Researcher: The target is a GIY-YIG domain-containing protein from Pseudomonadota, with this sequence: MPAKAGIHGVSDQPFAWVYILASQKSGTLYVGVTTRLIERIAEHREGRAAGFTKRYKVDRLVHLEPFGDINDAIAREKGLKKWRRAWKVELIEKGNPDWRDLWYDLNR

The starting minibinder is: MTAREVARRFMRRLRRRIEAWMRRHGGRRPTRAEAVREARALARRRFPRRIVARAMRKYDRLAAVPGLTDEQAVHLLIWLIVRQWEAAQ

Predicted structure:
């Protein structure tokens, strides 16, 4: 049976996060999942996350989705990775039309 | 007590508070604003005023930008409160 997901069924599991990074507005996108949001995004921004995001400087945090269950976050992340780029852009712009860097809202 | 344990206990208490709220309102589910108000009220009873105020300011900025569901918005607020509390330890 799935865990409770509604407000009145708020889970006591650790938070997990699905996030989308961009190199710039309408730029290259990267989808990730983490239970340590601040540390993980800092790693991307400081060039300490190996691979794609370092190589292409994909470090602007443009979209966030919190989850009470890591398995739900992993499933969401896998789903988003299969989405067409246009669909990911639409998702980002629904909540963040200017592609603002959300890092400063989390870390200040 | 760990930030994870603090968050877990707060979530459990908020759930009970929302359930009681629903009973008083004929079983109706609260809107996002109503749920956030209840979470803020609970947080003011359990955390220092400055921590709650900082979390609410960050919540207001973040909730306006991402296209969050109502559940996600409440989780974001809880995460912000606990993060501010943890930073002050």
């Amino acid at each position: 049976m799935p865990a409770k997901a509604g407000i009145h069924g708020v889970s006591d599991q650790p938070f997990a996060w699905v996030y989308i990074l961009a190199s710039q507005k309408s730029g290259t996108l990267y989808v990730g999942v983490t239970t340590r949001l601040i540390e993980r995004i800092a790693e991307h921004r400081e060039g300490r996350a190996a691979g794609f995001t370092k190589r292409y400087k994909v470090d602007r945090l443009v979209h966030l989705e919190p989850f009470g269950d890591i398995n739900d976050a992993i499933a969401r992340e896998k789903g988003l990775k299969k989405w067409r780029r246009a669909w990911k852009v639409e998702l980002i712009e629904k909540g963040n039309p200017d592609w603002r860097d959300l890092w400063y809202d989390l870390n200040r | 007590m760990t930030a994870r344990e603090v968050a877990r206990r707060f979530m459990r208490r908020l759930r009970r508070r929302i359930e009681a709220w629903m009973r008083r309102h004929g079983g109706r589910r609260p809107t996002r604003a109503e749920a956030v108000r209840e979470a803020r009220a609970l947080a003011r009873r359990r955390f220092p005023r400055r921590i709650v105020a900082r979390a609410m300011r960050k919540y207001d900025r973040l909730a306006a930008v991402p296209g969050l569901t109502d559940e996600q918005a409440v989780h974001l607020l809880i995460w912000l409160i606990v993060r501010q509390w943890e930073a002050a330890q």

Modeller: Every structure and every effect on binding here is a computational judgement from a prediction, and none is measured.

Researcher: The first round pairs p.Glu19Lys in binder helix 1 with p.Ile78Val in helix 4. What happens?

Modeller: Predicted binding is essentially unchanged, so the starting design remains the baseline. Glu19 only grazes target His8, and lysine finds no steady partner. The smaller Val78 still rests against target Phe15, as isoleucine does.

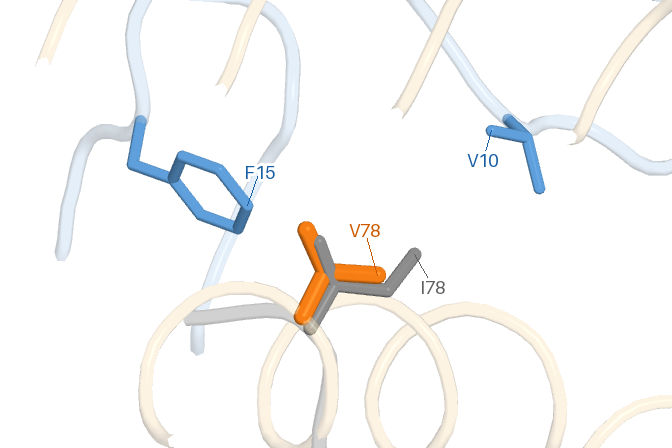
Binder p.Ile78Val, with the old side chain gray, the new one orange, and target Val10 and Phe15 blue. Here and below, any dashes link polar atoms that lie close in one sampled model; a bond that most other predictions lack is treated as absent in the text.

Researcher: What about p.Met11Leu in helix 1?

Modeller: It ranks about the same and is dropped. Methionine skims target Val10 through Gln13, whereas leucine settles on Val10. Binder Lys58 also gains a hydrogen bond to the backbone of target Leu106, without evident benefit.

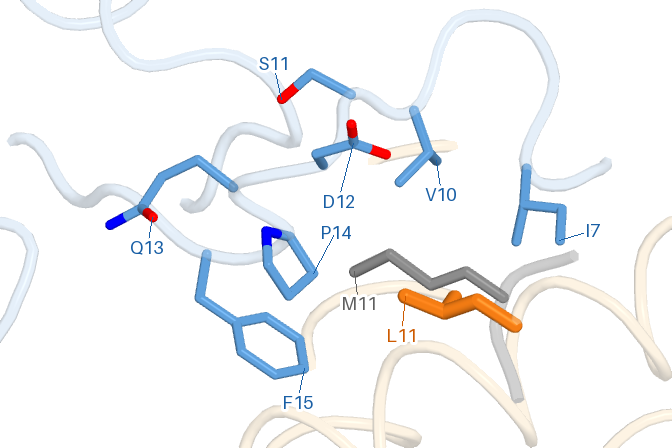
Binder p.Met11Leu near target Ile7 and Val10 through Phe15.

Researcher: And p.Arg4Glu in helix 1 with p.Leu76Val in helix 4?

Modeller: That ranks far worse. In the baseline, Arg4 brushes target Pro14 and Leu76 lies against target Trp17. The variant has no reliable placement, so the cause could be the charge reversal, the shorter hydrophobic side chain, or both.

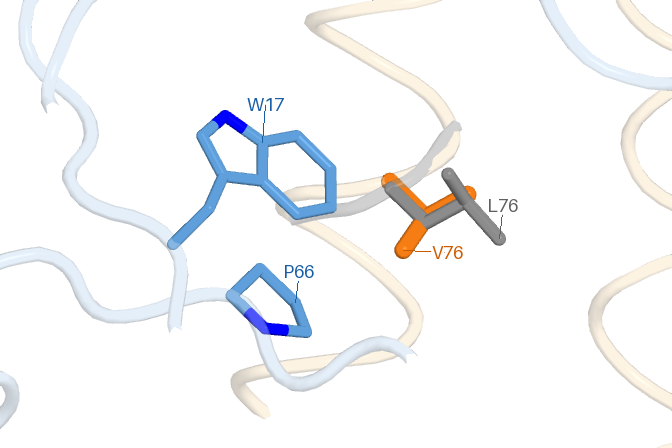
Binder p.Leu76Val beside target Trp17 and Pro66.

Researcher: How does p.Leu62Gly in helix 3 fare?

Modeller: Predicted binding is reduced. Leucine sits against target Leu102 and Asp105, while the variant's binding arrangement is uncertain. Glycine probably gives up useful hydrophobic packing and may also loosen the helix.

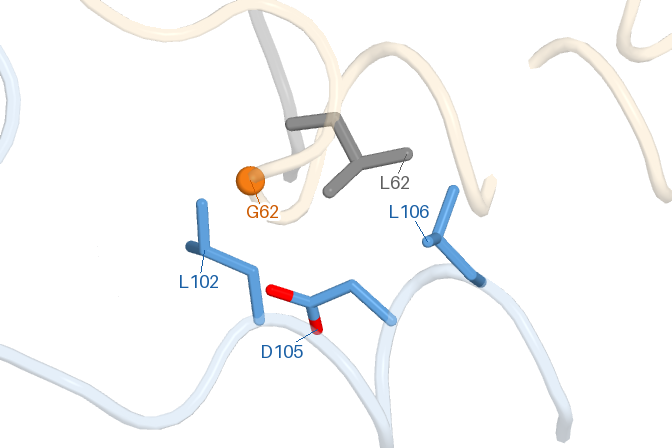
Binder p.Leu62Gly, overlaid on the baseline pose, with target Leu102, Asp105 and Leu106.

Researcher: What comes of p.Val65Arg in helix 3 plus p.Trp79Ile in helix 4?

Modeller: This is expected to be a much weaker binder. Val65 hardly reaches target Gly95, but Trp79 spreads across target Phe15, Trp17, Leu37, Ile38 and Leu106. No dependable pose emerges for the pair. Losing the aromatic ring is a plausible cause, though this round cannot separate the replacements.

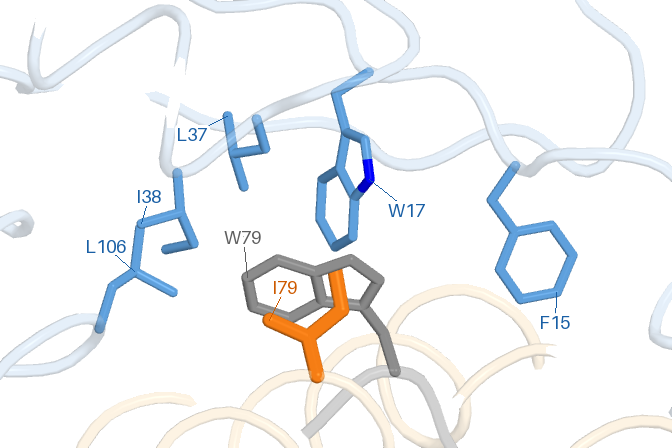
Binder p.Trp79Ile among target Phe15, Trp17, Leu37, Ile38 and Leu106.

Researcher: And p.Val65His with p.Pro66His in the adjoining loop?

Modeller: The modelled interaction holds level, and neither is kept. The binder shifts, with His65 meeting target Leu102 and hydrogen bonding to Asp105. His66, like the proline, only skirts target Gly95. Extra contacts evidently need not improve a prediction.

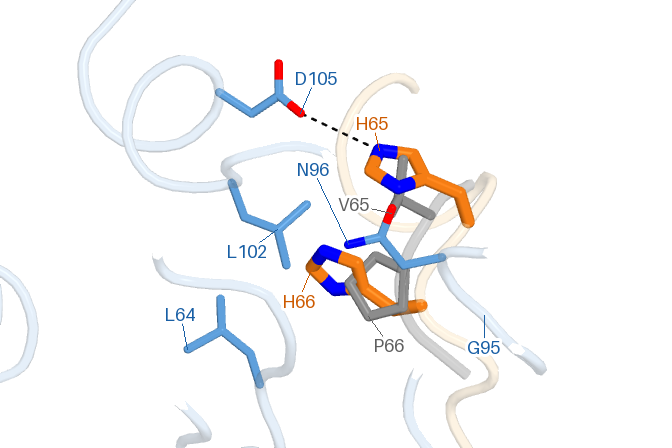
Binder p.Val65His and p.Pro66His near target Leu64, Gly95, Leu102 and Asp105.

Researcher: What does p.Trp79Val do alone?

Modeller: Predicted binding is sharply reduced. Tryptophan's broad contact around target Phe15 and Trp17 gives way to a complex with no trustworthy arrangement. A small branched side chain probably cannot substitute for a flat ring against this aromatic patch.

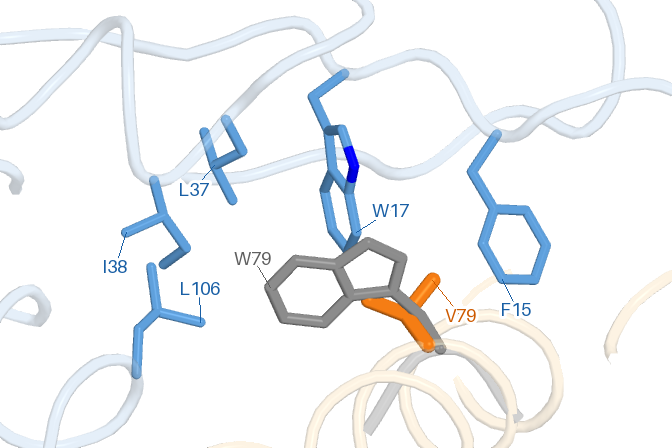
Binder p.Trp79Val, overlaid on the baseline pose, with target Phe15, Trp17 and neighbours.

Researcher: How about p.Gln72Phe and p.Arg83Tyr, both in helix 4?

Modeller: Together they rank worse. Gln72 normally rests on target Pro66, while Arg83 lies against target Ile38 and hydrogen bonds to Asn107. The variant cannot be placed confidently. Rigid rings may fit less well than flexible polar side chains, but either replacement could be responsible.

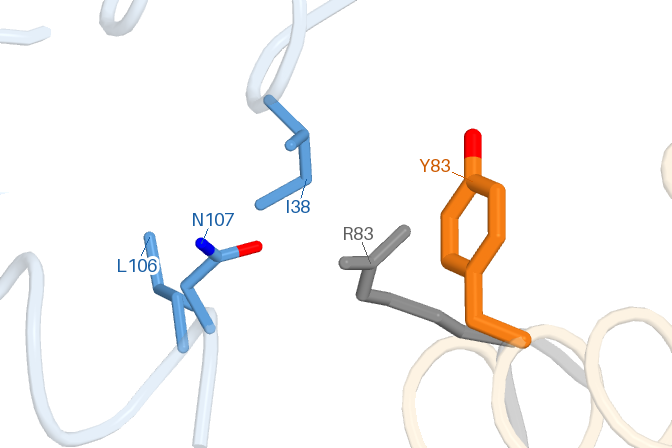
Binder p.Arg83Tyr, overlaid on the baseline pose, with target Ile38, Leu106 and Asn107.

Researcher: What about p.Pro66Ile in the binder's loop?

Modeller: Predicted binding is improved, and this becomes the baseline. Proline only brushes target Leu64 and Gly95, whereas isoleucine packs against Leu64. The pose shifts: binder His75 reaches target Phe67, binder Leu76 leaves target Trp17, and binder Arg61 meets target Arg108 despite their like charges. Better hydrophobic contact or a freer backbone may explain the gain.

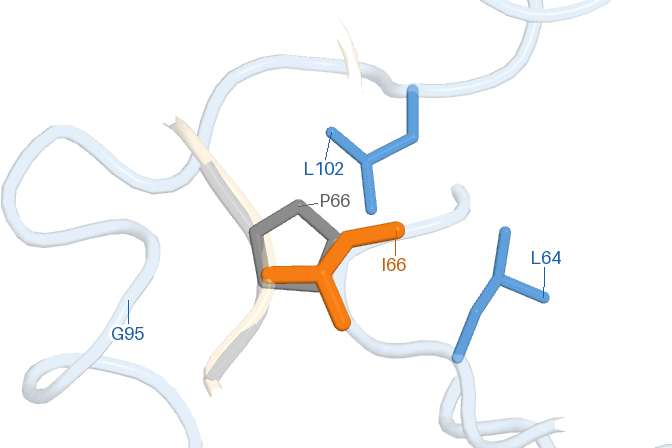
Binder p.Pro66Ile beside target Leu64, Gly95 and Leu102.

Researcher: And p.His75Leu in helix 4?

Modeller: The modelled interaction gets stronger, so Leu75 joins Ile66 in the baseline. Histidine contacts target Phe67 and Gly68, hydrogen bonding to the latter's backbone. Leucine instead nestles among target Phe15, Pro66 and Phe67. That nonpolar fit seems to outweigh losing both the hydrogen bond and binder Leu68's contact with target Pro66.

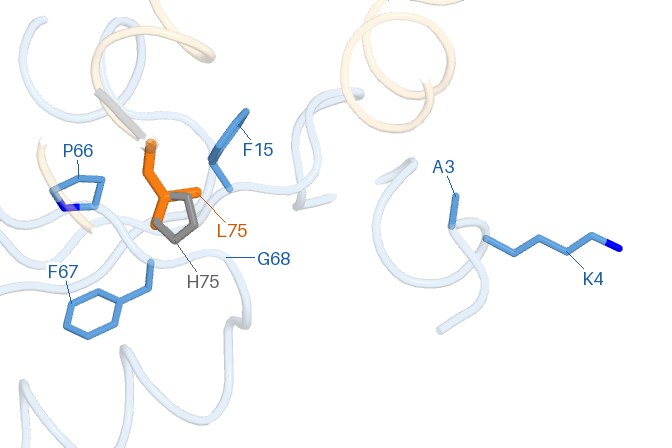
Binder p.His75Leu with target Phe15, Pro66, Phe67 and Gly68.

Researcher: How does p.Trp79Val fare on this baseline?

Modeller: It again ranks far worse. Valine still touches target Phe15 and Trp17, but loses Leu37, Ile38, Leu106 and tryptophan's hydrogen bond to target Gln13. Merely reaching the aromatic pair appears insufficient, perhaps because valine offers so little surface.

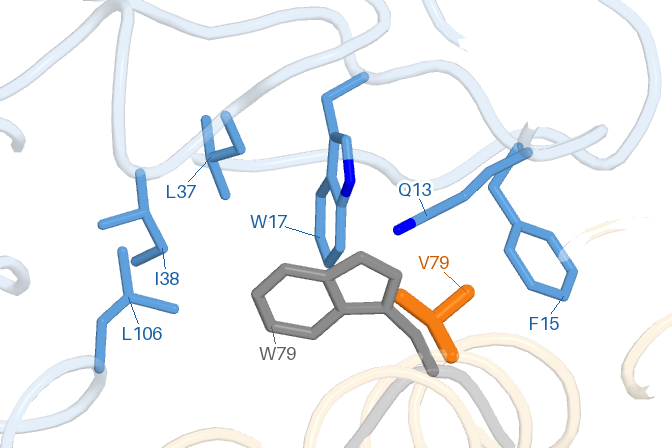
Binder p.Trp79Val with target Gln13, Phe15, Trp17, Leu37, Ile38 and Leu106.

Researcher: What happens with p.Arg4His?

Modeller: Predicted binding is about the same, so arginine stays. Arg4 contacts target Asp12 and Gln13, with a backbone-to-backbone hydrogen bond to Asp12, while histidine lies against Gln13 and Pro14. Elsewhere, binder Leu68 regains target Pro66 and binder Leu75 loses target Phe15, so the changes may cancel.

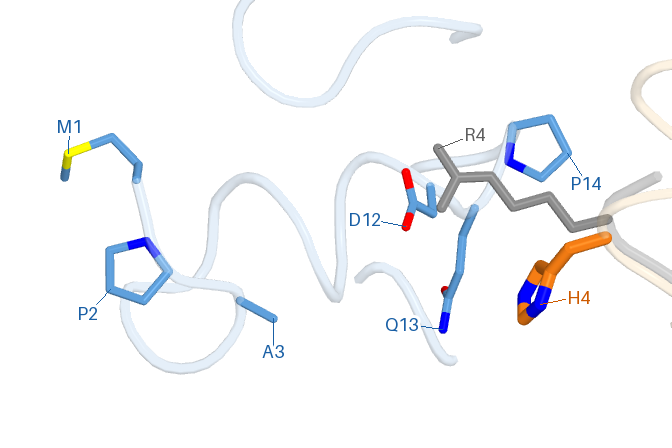
Binder p.Arg4His near target Asp12, Gln13 and Pro14.

Researcher: And p.Leu62Arg?

Modeller: The modelled interaction gets weaker. Leucine here contacts target Asp105 and Leu106, but arginine keeps only Asp105, and binder Val65 loses target Arg100 and Leu102. Taken with the glycine round, this suggests the site prefers hydrophobic bulk despite the nearby negative charge.

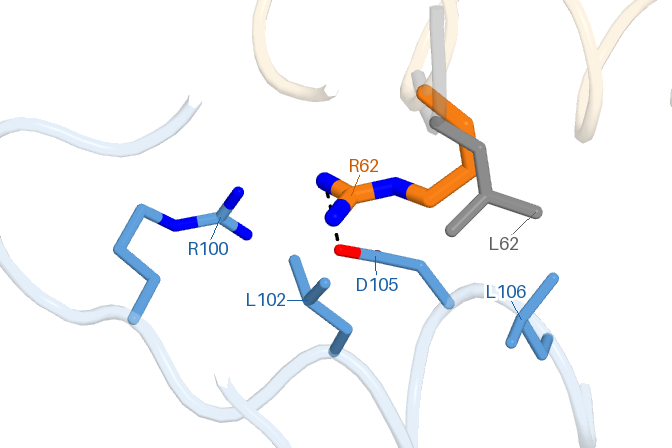
Binder p.Leu62Arg with target Arg100, Leu102, Asp105 and Leu106.

Researcher: What if p.Arg4His comes with p.Lys58Arg in helix 3?

Modeller: The pair ranks level with the baseline and is set aside. His4 again trades target Asp12 for Pro14, now also hydrogen bonding to Gln13. At binder position 58, the hydrogen bond moves from the backbone of target Leu106 to that of Arg108, which the new arginine also leans on.

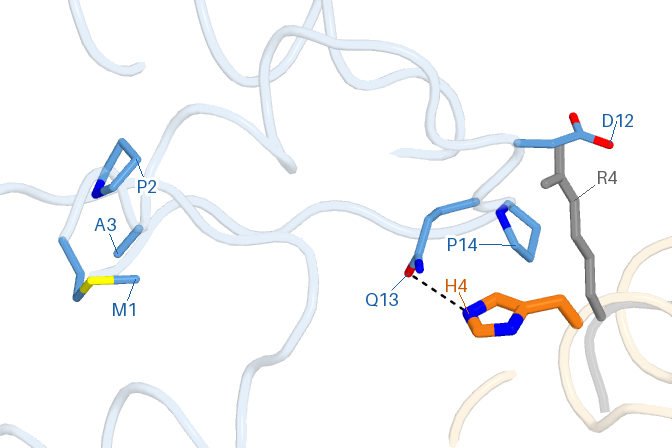
Binder p.Arg4His alongside target Asp12, Gln13 and Pro14.

Researcher: What does p.Trp79Ile do by itself?

Modeller: It is expected to give a weaker binder. Of tryptophan's partners, isoleucine retains only target Phe15 and Trp17, and small contact gains elsewhere do not compensate. Hydrophobicity without a ring seems inadequate here.

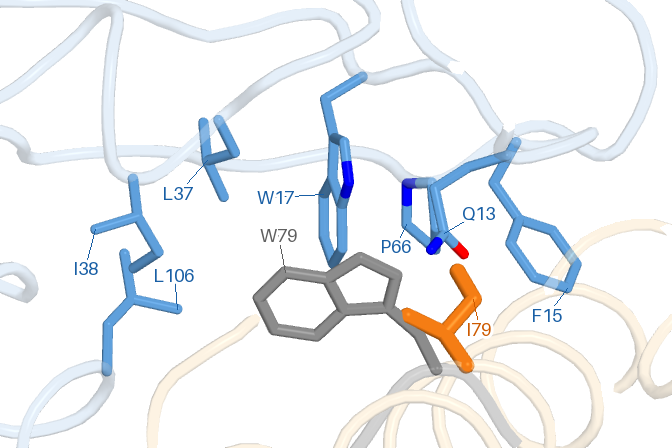
Binder p.Trp79Ile with target Gln13, Phe15, Trp17 and neighbours.

Researcher: How about p.Leu68Lys in the loop with p.Gln72Ile?

Modeller: Predicted binding is reduced. Leu68 grazes target Leu64 and Pro66, while lysine, in a shifted pose, grazes target Lys94 and Gly95. Ile72 keeps glutamine's contact with target Pro66. Binder Ala7 loses target Pro14 and binder Val65 loses target Arg100, but the contacts reveal no clear cause.

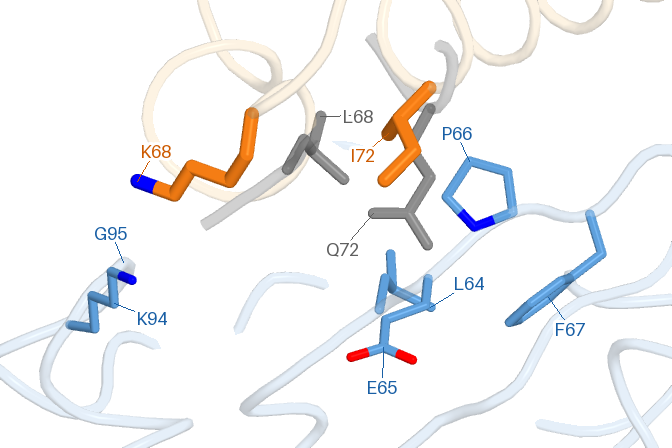
Binder p.Gln72Ile and p.Leu68Lys near target Leu64, Pro66, Lys94 and Gly95.

Researcher: And p.Gly67Val in the loop with p.Trp79Tyr?

Modeller: That ranks better, and both are kept. Glycine scarcely meets target His63 and Gly95, whereas valine packs against Leu91 and Lys94. Tyr79 gives up target Leu37, Ile38 and Leu106 but contacts Gln13, Phe15 and Trp17, its backbone hydrogen bonding to Gln13. Binder Arg83 also regains its hydrogen bond to target Asn107. Added loop packing with a retained ring may explain the gain, though neither replacement is tested alone.

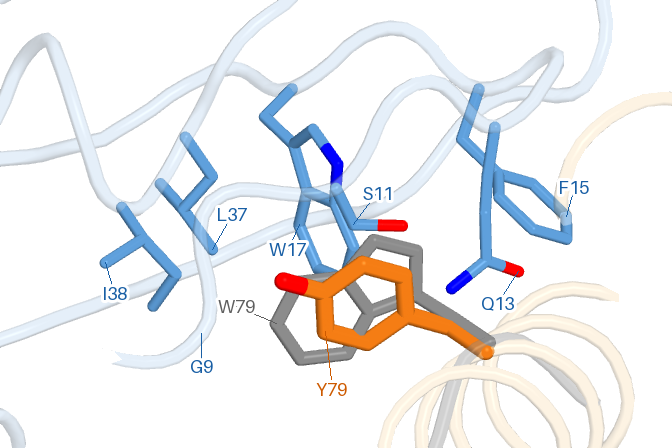
Binder p.Trp79Tyr with target Gln13, Phe15, Trp17, Leu37 and Ile38.

Researcher: Which design is best overall?

Modeller: The one carrying p.Pro66Ile, p.Gly67Val, p.His75Leu and p.Trp79Tyr. It ranks far better than the start and has a confidently predicted interface: MTAREVARRFMRRLRRRIEAWMRRHGGRRPTRAEAVREARALARRRFPRRIVARAMRKYDRLAAVIVLTDEQAVLLLIYLIVRQWEAAQ

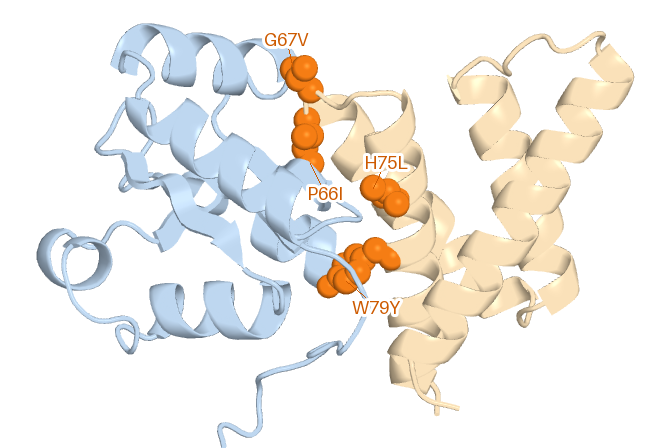
The final complex, with the target pale blue, the binder pale orange, and side chains differing from the start as orange spheres.

Researcher: So what does this target want from a binder?

Modeller: The predictions favor nonpolar cover of target Phe15, Trp17, Pro66 and Phe67 by helix 4. That means leucine at binder position 75 and an aromatic ring at 79, either tryptophan or, alongside Val67, tyrosine. They also favor a hydrophobic loop, with Ile66 on target Leu64 and Leu102 and Val67 on target Leu91 and Lys94. In helix 3, Leu62 suits target Leu102 and Leu106.

Around this core, binder Arg61 forms a modelled salt bridge with target Asp105, and binder Arg83 hydrogen bonds to target Asn107. Binder positions 4, 11, 19, 58, 65 and 78 tolerate some replacements without gain.

The predictions argue against valine or isoleucine at 79 and glycine or arginine at 62. They also disfavor, though only as pairs, Glu4 with Val76, Phe72 with Tyr83, and Lys68 with Ile72.